Target, an LpdD-like chaperone-like domain-containing protein from Methanosarcinaceae: MFKTTRKVGRIEIILEAKKLGEDYLLTLTGGKEHVGAVAVGTLDKKSGRASSSVLTLPGHREEQLALDSARRISGATGKTSVVVAGIHVDNIIPEEIKEIISAAEEMVGSFIASCEKSEVTARRSE

Starting binder, a 123-residue nanobody: QVQLQESGGGLVQAGGSLRLSCTTSGLTAAYPRLSWFRQAPGEEREFVGAINWGDGLTDYADSVKGRFTISRDNAKNTFYLQMNSLKTEDTAVYYCAAREIRPDSPSPVKYYWGQGTQVTVSS

This is the structural model for those sequences.
């Protein structure tokens, strides 16, 4: 289980991840938590290209964030990923949206870095 | 099989910059991700950052974000680690690595390593 939190202005963004067999299930939430978008990422091992698809409820920002996060995670890890995004802030302004997206992208990067470190550590122990 | 060779290490003053190179051969779709790691004496090998071969997206460890940048030169089969605002804590042997993914085994991840290049940051 991986969990990280970032304070972004007046809310906290939370990224949680668990393994589902070899695959990853992640939630990316903040403010009034809900399910805004669900994305699935994969890596085509023959071509080396990652792709993702997304199912959305209202909220374009969550759709793109979920889509990009799942594609990025699967591209980096080689594993199937599911990202559930649900971030809602009353009376949000464009500057806050940009800050939240930037923070979420950094948190996804931190998760990916933790996966890579763990893979290297496990292999060194024979 | 992929082969990697680091170069560009050396001695630099704190606050300075250095660019490491990783020259590759045998890079195929089986190696979708190239990474930089570092190891200081008496410590575990630490992830620094990585770049995806296919789309060029990069990821960085928190300790180096904003100071280090990974890029690639397709024509030269070379990946770079540009290190700016260096600190004495960045002193380590730096390794590039290729992460192999095999389609016919459940989750068989293997790393291939270069020989390493020493970076020393003096105060």
């Amino acid at each position: 289980m991986f969990k990280t939190t970032r304070k972004v202005g007046r809310i906290e963004i939370i990224l949680e991840a668990k393994k589902l067999g070899e695959d990853y299930l992640l939630t990316l939430t903040g403010g009034k938590e809900h399910v805004g978008a669900v994305a699935v990422g994969t890596l085509d091992k023959k071509s080396g290209r990652a792709s993702s698809s997304v199912l959305t409820l209202p909220g374009h920002r969550e759709e793109q964030l979920a889509l990009d996060s799942a594609r990025r995670i699967s591209g980096a890890t080689g594993k199937t990923s599911v990202v559930v995004a649900g971030i809602h802030v009353d009376n949000i302004i464009p500057e806050e949206i940009k800050e939240i997206i930037s923070a979420a992208e950094e948190m996804v990067g931190s998760f990916i870095a933790s996966c890579e470190k763990s893979e290297v550590t496990a292999r060194r122990s024979e | 099989q992929v082969q990697l060779q680091e170069s560009g290490g050396g001695l630099v003053q704190a606050g300075g910059s250095l660019r490491l190179s990783c020259t590759t051969s045998g890079l195929t779709a089986a190696y979708p991700r190239l990474s930089w790691f570092r190891q200081a004496p008496g410590e575990e090998r630490e992830f620094v950052g990585a770049i995806n071969w296919g789309d060029g997206l990069t990821d960085y460890a928190d300790s180096v974000k904003g100071r280090f940048t990974i890029s690639r030169d397709n024509a030269k089969n070379t990946f770079y680690l540009q290190m700016n605002s260096l600190k004495t804590e960045d002193t380590a042997v730096y390794y590039c690595a290729a992460r192999e993914i095999r389609p016919d085994s459940p989750s068989p991840v293997k790393y291939y390593w270069g020989q390493g290049t020493q970076v020393t940051v003096s105060s």

The site on the target spans two helical stretches, R72 to T77 and G109 to R124, with neighboring loop and strand residues including E22, L43 to G48, G78 and K79. Numbering runs sequentially along each chain, with no antibody scheme, and all mutations are in the binder. Every complex here is modeled, and every binding outcome is a prediction, not a measurement.

The first mutant pairs A29P in CDR1 with N52T in CDR2. A29 rests on target S47, and N52 grazes target G75 and A76. Binding is predicted to be enhanced, and this becomes the running best. P29 reaches target K46 as well as S47, T52 settles against target A76, and binder L57 picks up target R72, though binder D62 and R99 each lose a hydrogen bond. Closer packing may explain the gain, but the two mutations cannot be separated.

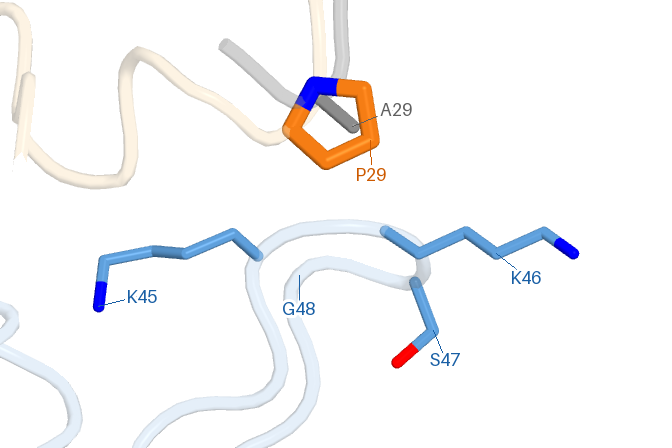
A29P beside target K45, K46, S47 and G48, with the old side chain gray, the new one orange and target residues blue. Here and below, any dashes link polar atoms that lie close in one sampled model; the discussion ignores those that don't recur across predictions.

P29Y, T58V, I101V and Y111S come together. P29 lies on target K46 and S47, T58 brushes target R72, I101 meets target K45 and G78, and Y111 hydrogen-bonds to target E119 while covering V120. Predicted binding heads sharply downward, and no reliable complex emerges. Serine probably cannot replace tyrosine's reach across the helix, though any of the four could contribute.

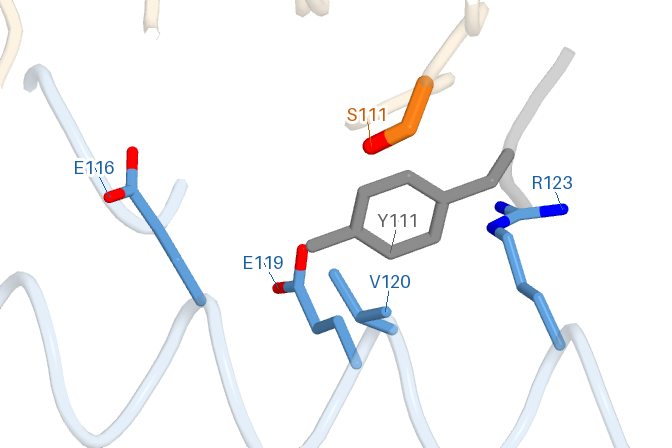
Y111S near target E116, E119, V120 and R123.

Next are R33S, A50G, R99Y and S107A. R33 and R99 form salt bridges with target E116 and E119, respectively, while A50 skims target E116 and S107 skims target R123. Relative to the running best, the predicted interaction is much weaker, with no dependable pose. Removing both positive partners of the acidic helix is a likely cause.

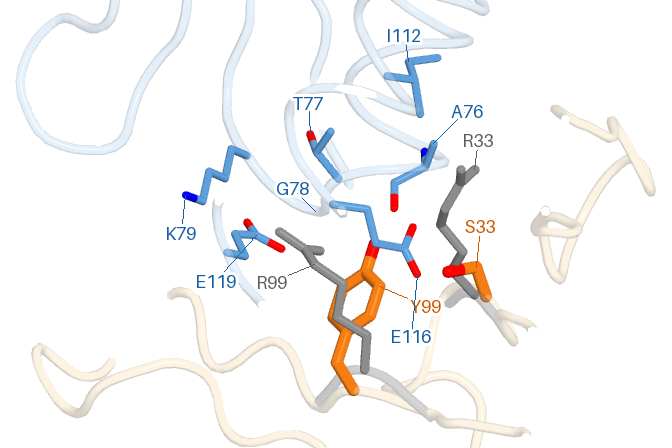
R99Y and R33S, laid onto the earlier design's pose, near target A76, T77, E116 and E119.

Note on P32A, A50R, G54T and Y111F: P32 sits against target L43, A50 and G54 lightly touch target E116 and G48, respectively, and Y111 offers its hydroxyl to target E119. Predicted binding goes far down, and the binder's placement is uncertain. Phenylalanine cannot make that hydrogen bond, and arginine may crowd position 50, but neither effect is isolated.

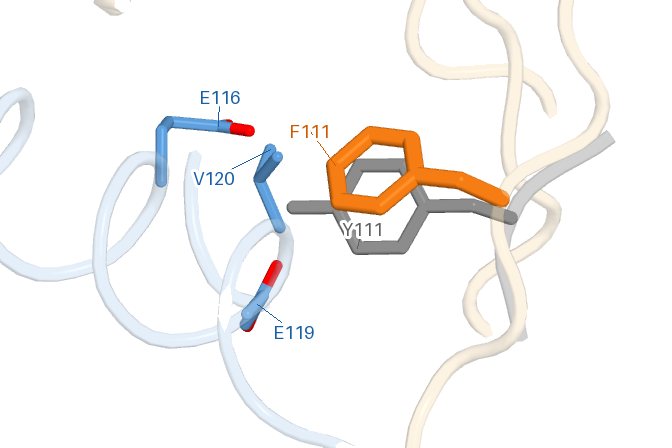
Y111F beside target E116, E119 and V120.

S105G alters a CDR3 residue with no lasting target contact. Predicted affinity turns out lower, so the mutation is set aside. G105 also stays clear of the target, while binder Y111 loses its packing against target E119. The effect is probably indirect, through the shape of the loop.

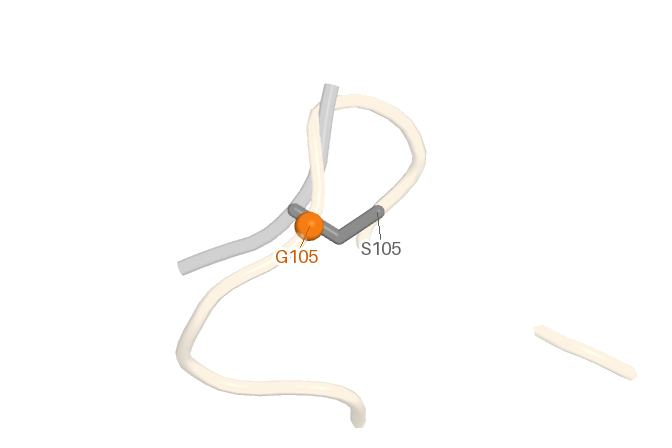
S105G, with no target residue close enough to draw.

Here G54L, D59E, S107T and Y111D are examined. G54 and S107 sit at the margins, by target G48 and R123, respectively. D59 pairs with target R72 and contacts I112, and Y111 lies over target E119 and V120. Binding is predicted to be greatly diminished, with no trustworthy pose. D59E keeps its charge, but Y111D trades an aromatic ring for an acid beside target glutamates, a plausible source of repulsion.

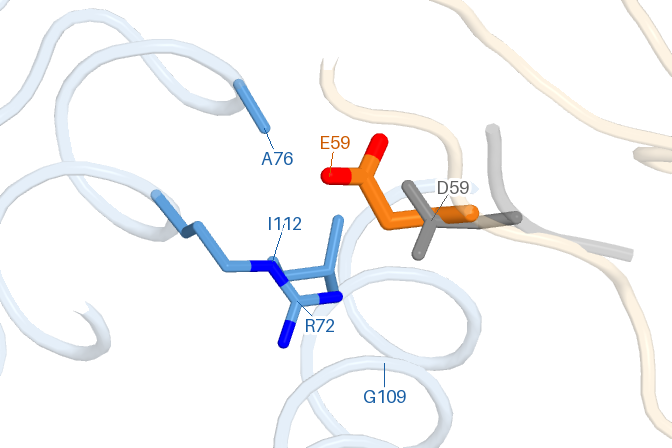
D59E among target R72, A76, G109 and I112.

The next mutant carries R33Y, A50K, R99H and S107D. R33 and R99 pair with target E116 and E119, while A50 and S107 only brush the same helix. The predicted direction is steeply downward, and the model finds no convincing complex. Tyrosine and mostly neutral histidine probably cannot stand in for the arginines, and the added lysine does not appear to compensate.

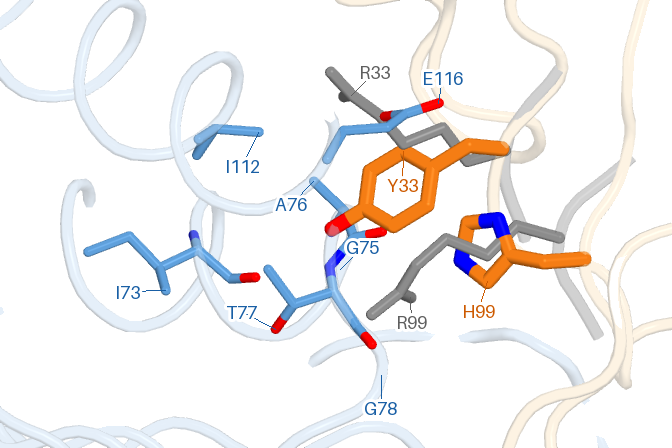
R99H and R33Y, laid onto the earlier design's pose, near target A76, T77, I112 and E116.

I101V, now alone, shortens the CDR3 side chain lying against target K45 and G78. The predicted interaction is stronger, making this the running best. V101 keeps both contacts, and binder R33 gains packing on target I112. One carbon less may let the binder seat more closely. The earlier four-mutation loss that included I101V therefore probably arose from its companions.

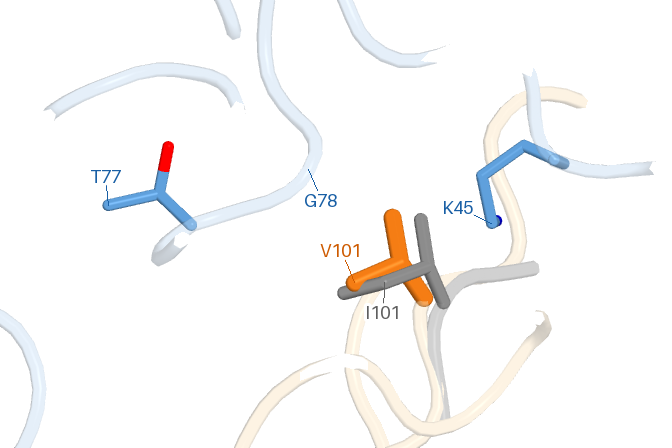
I101V beside target K45, T77 and G78.

Note on L57I, P103G, S105G and P108S: L57 rests on target R72, P103 grazes target K45, S105 has no stable partner, and P108 leans on target E22. Predicted binding goes up, and all four are carried forward. I57 stays on target R72, G103 and G105 just touch target K45 and E22, respectively, and S108 has no steady contact. Binder R33 leaves target I112, and binder S35 loses its hydrogen bond to target E116. These contacts do not explain the gain. Removing two prolines may let CDR3 relax, which could also be why S105G is tolerated here despite its cost alone.

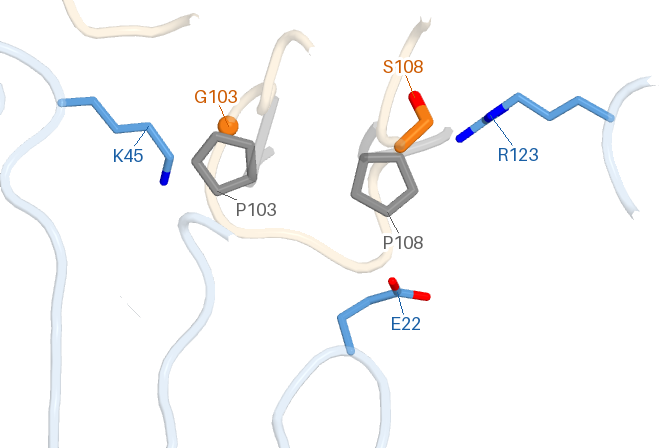
P108S and P103G near target E22, K45 and R123.

G54S and S107N change two residues that now make no consistent target contact. Predicted affinity turns out essentially unchanged, and the running best stands. S54 brushes target G48, A50 and G75, while N107 remains unengaged. Binder R33 and S35 recover the contacts just lost, without evident benefit, suggesting that those contacts matter little.

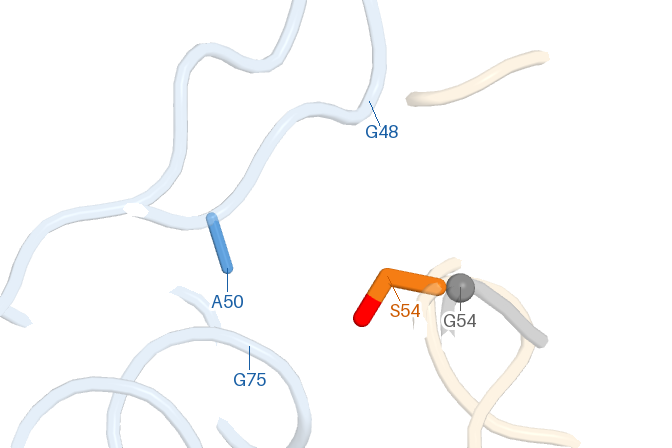
G54S near target G48, A50 and G75.

Here S35G and S108A are examined. S35 only skims target E116, and S108 has no regular partner. Binding is predicted to be greatly diminished, and the pose is unresolved. Such faint contacts cannot account for this. Glycine at 35 might loosen the strand supporting CDR1, but that is conjecture.

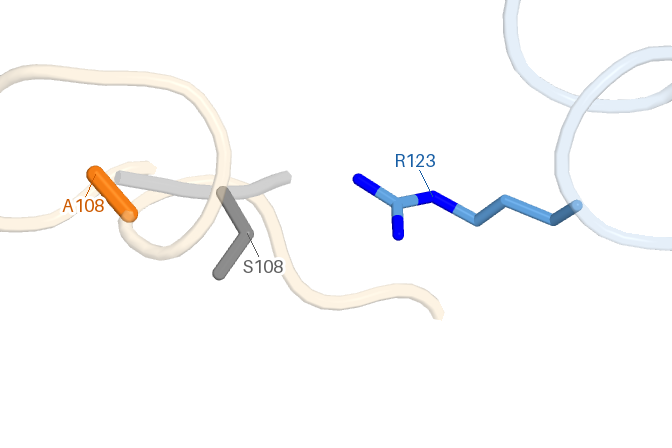
S108A, laid onto the earlier design's pose, near target R123.

D59L, G103N, S107D and K110S follow. D59 bridges to target R72 and rests on target G109. G103 and K110 graze target K45 and R123, respectively, and S107 is unengaged. Predicted binding moves far downward, with no reliable pose. Leucine cannot pair with an arginine's charge, making D59L the clearest suspect, though it is not tested alone.

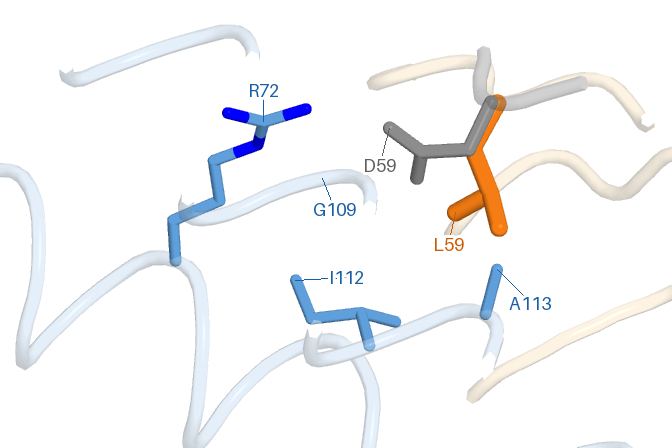
D59L among target R72, G109, I112 and A113.

A30F, P32R, S35M and T52D alter CDR1 and CDR2. A30 and S35 lightly touch target K45 and E116, respectively, P32 meets target L43, and T52 meets target A76. The predicted interaction is much weaker than in the running best, and no credible complex forms. Charged side chains probably suit those two nonpolar contacts poorly, and the added bulk at 30 and 35 may compound this.

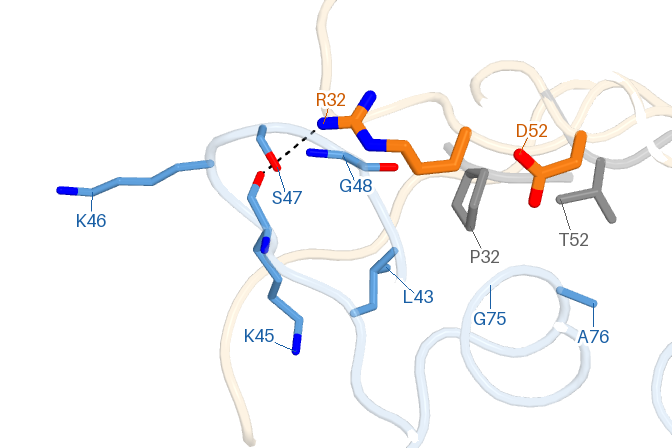
P32R and T52D near target L43, K45, G75 and A76.

Note on P29W, I57E, V101S and V109D: P29 lies along target K46 to G48, I57 on target R72, and V101 on target K45 and G78. V109 rests on target E119, and its backbone hydrogen-bonds to target R123. Predicted binding drops steeply, leaving no dependable pose. Three aliphatic contacts turn polar at once, and an aspartate at 109 may be repelled by target E119.

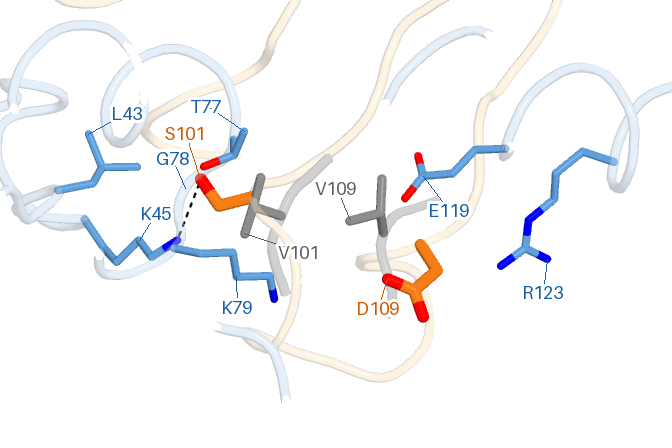
V101S and V109D near target K45, G78, E119 and R123.

D59G and V101D change the partner of target R72 and the residue nestled against target K45 and G78. Predicted affinity turns out far lower, and the binder is not placed with any certainty. Glycine removes the salt bridge. Despite the nearby target lysines, aspartate may also be costly to bury where a nonpolar side chain sat.

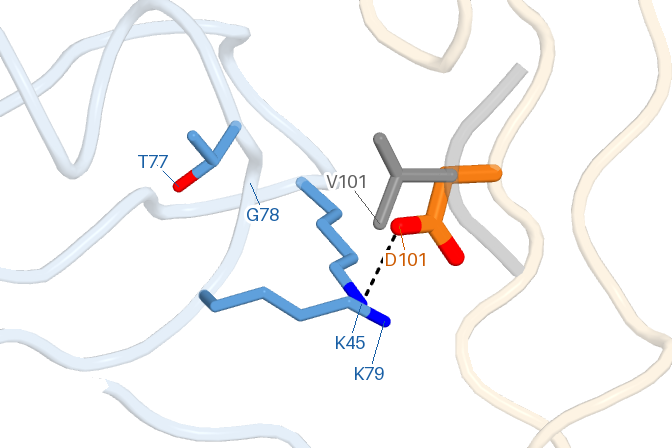
V101D beside target K45, T77, G78 and K79.

Here V109F and Y111R are examined. Both original residues lie against target E119, and Y111 also covers target V120. Binding is predicted to be greatly diminished. The new contacts look attractive: F109 extends to target T77 and K79, and R111 forms salt bridges with target E116 and E119. However, position 111 no longer covers target V120, and binder P29, R33 and T52 lose packing on target K46, E116 and A76, respectively. The new side chains may shift the whole binder, costing more than their local contacts return.

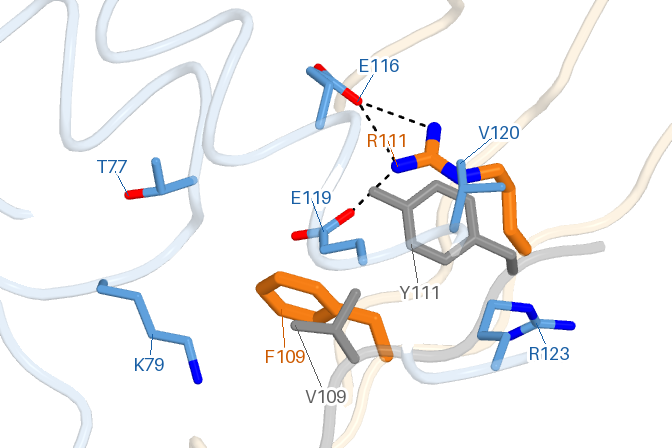
Y111R and V109F near target T77, K79, E116, E119 and V120.

P32F, T52L, V101I and K110L come together. P32 contacts target L43, T52 target A76, and V101 target K45 and G78, while K110 grazes target R123. The predicted direction is strongly downward, with no convincing pose. V101I undoes an earlier gain, but isoleucine there previously allowed a complex, so crowding at 32 or 52 may account for more of the loss.

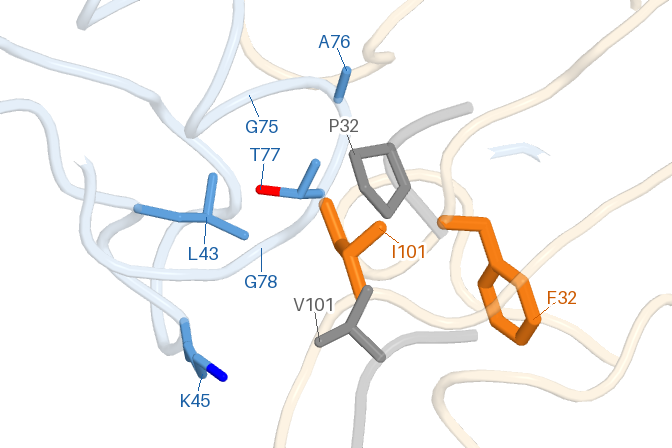
V101I and P32F near target L43, K45, T77 and G78.

The best design overall carries A29P, N52T, L57I, I101V, P103G, S105G and P108S. It is predicted to bind far better than the start, and its interface is modeled with confidence.

Final binder: QVQLQESGGGLVQAGGSLRLSCTTSGLTPAYPRLSWFRQAPGEEREFVGAITWGDGITDYADSVKGRFTISRDNAKNTFYLQMNSLKTEDTAVYYCAAREVRGDGPSSVKYYWGQGTQVTVSS

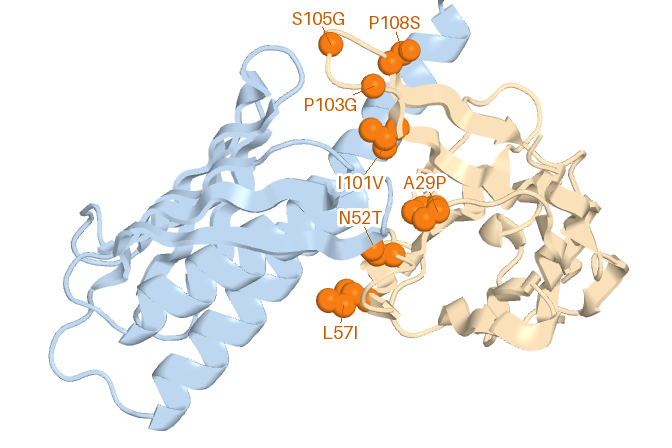
The final complex, with the target pale blue, the binder pale orange and side chains that differ from the start as orange spheres.

For this target, the predictions favor complementary charges surrounded by close packing. Binder R33 and R99 pair with target E116 and E119, and binder D59 with target R72. Binder Y111 supplies both a hydroxyl for target E119 and a ring for target V120. The framework contributes too, although it is never varied: binder F37, F47 and W113 cover the helix from target A113 to V120, and binder E44 pairs with target R124.

Around these, the models favor compact, uncharged binder side chains: P29 on target K46 to G48, P32 on target L43, T52 on target A76, I57 on target R72, V109 on target E119 and V101 on target K45 and G78. Only the last has its advantage shown by a single mutation. The CDR3 stretch from 103 to 108 accepts glycine and serine, depending on context.

The predictions disfavor removing the charge pairs, replacing Y111, or putting bulk or charge into the compact positions, though these warnings rest on combined mutations. Extra contacts, even salt bridges, do not by themselves improve predicted binding.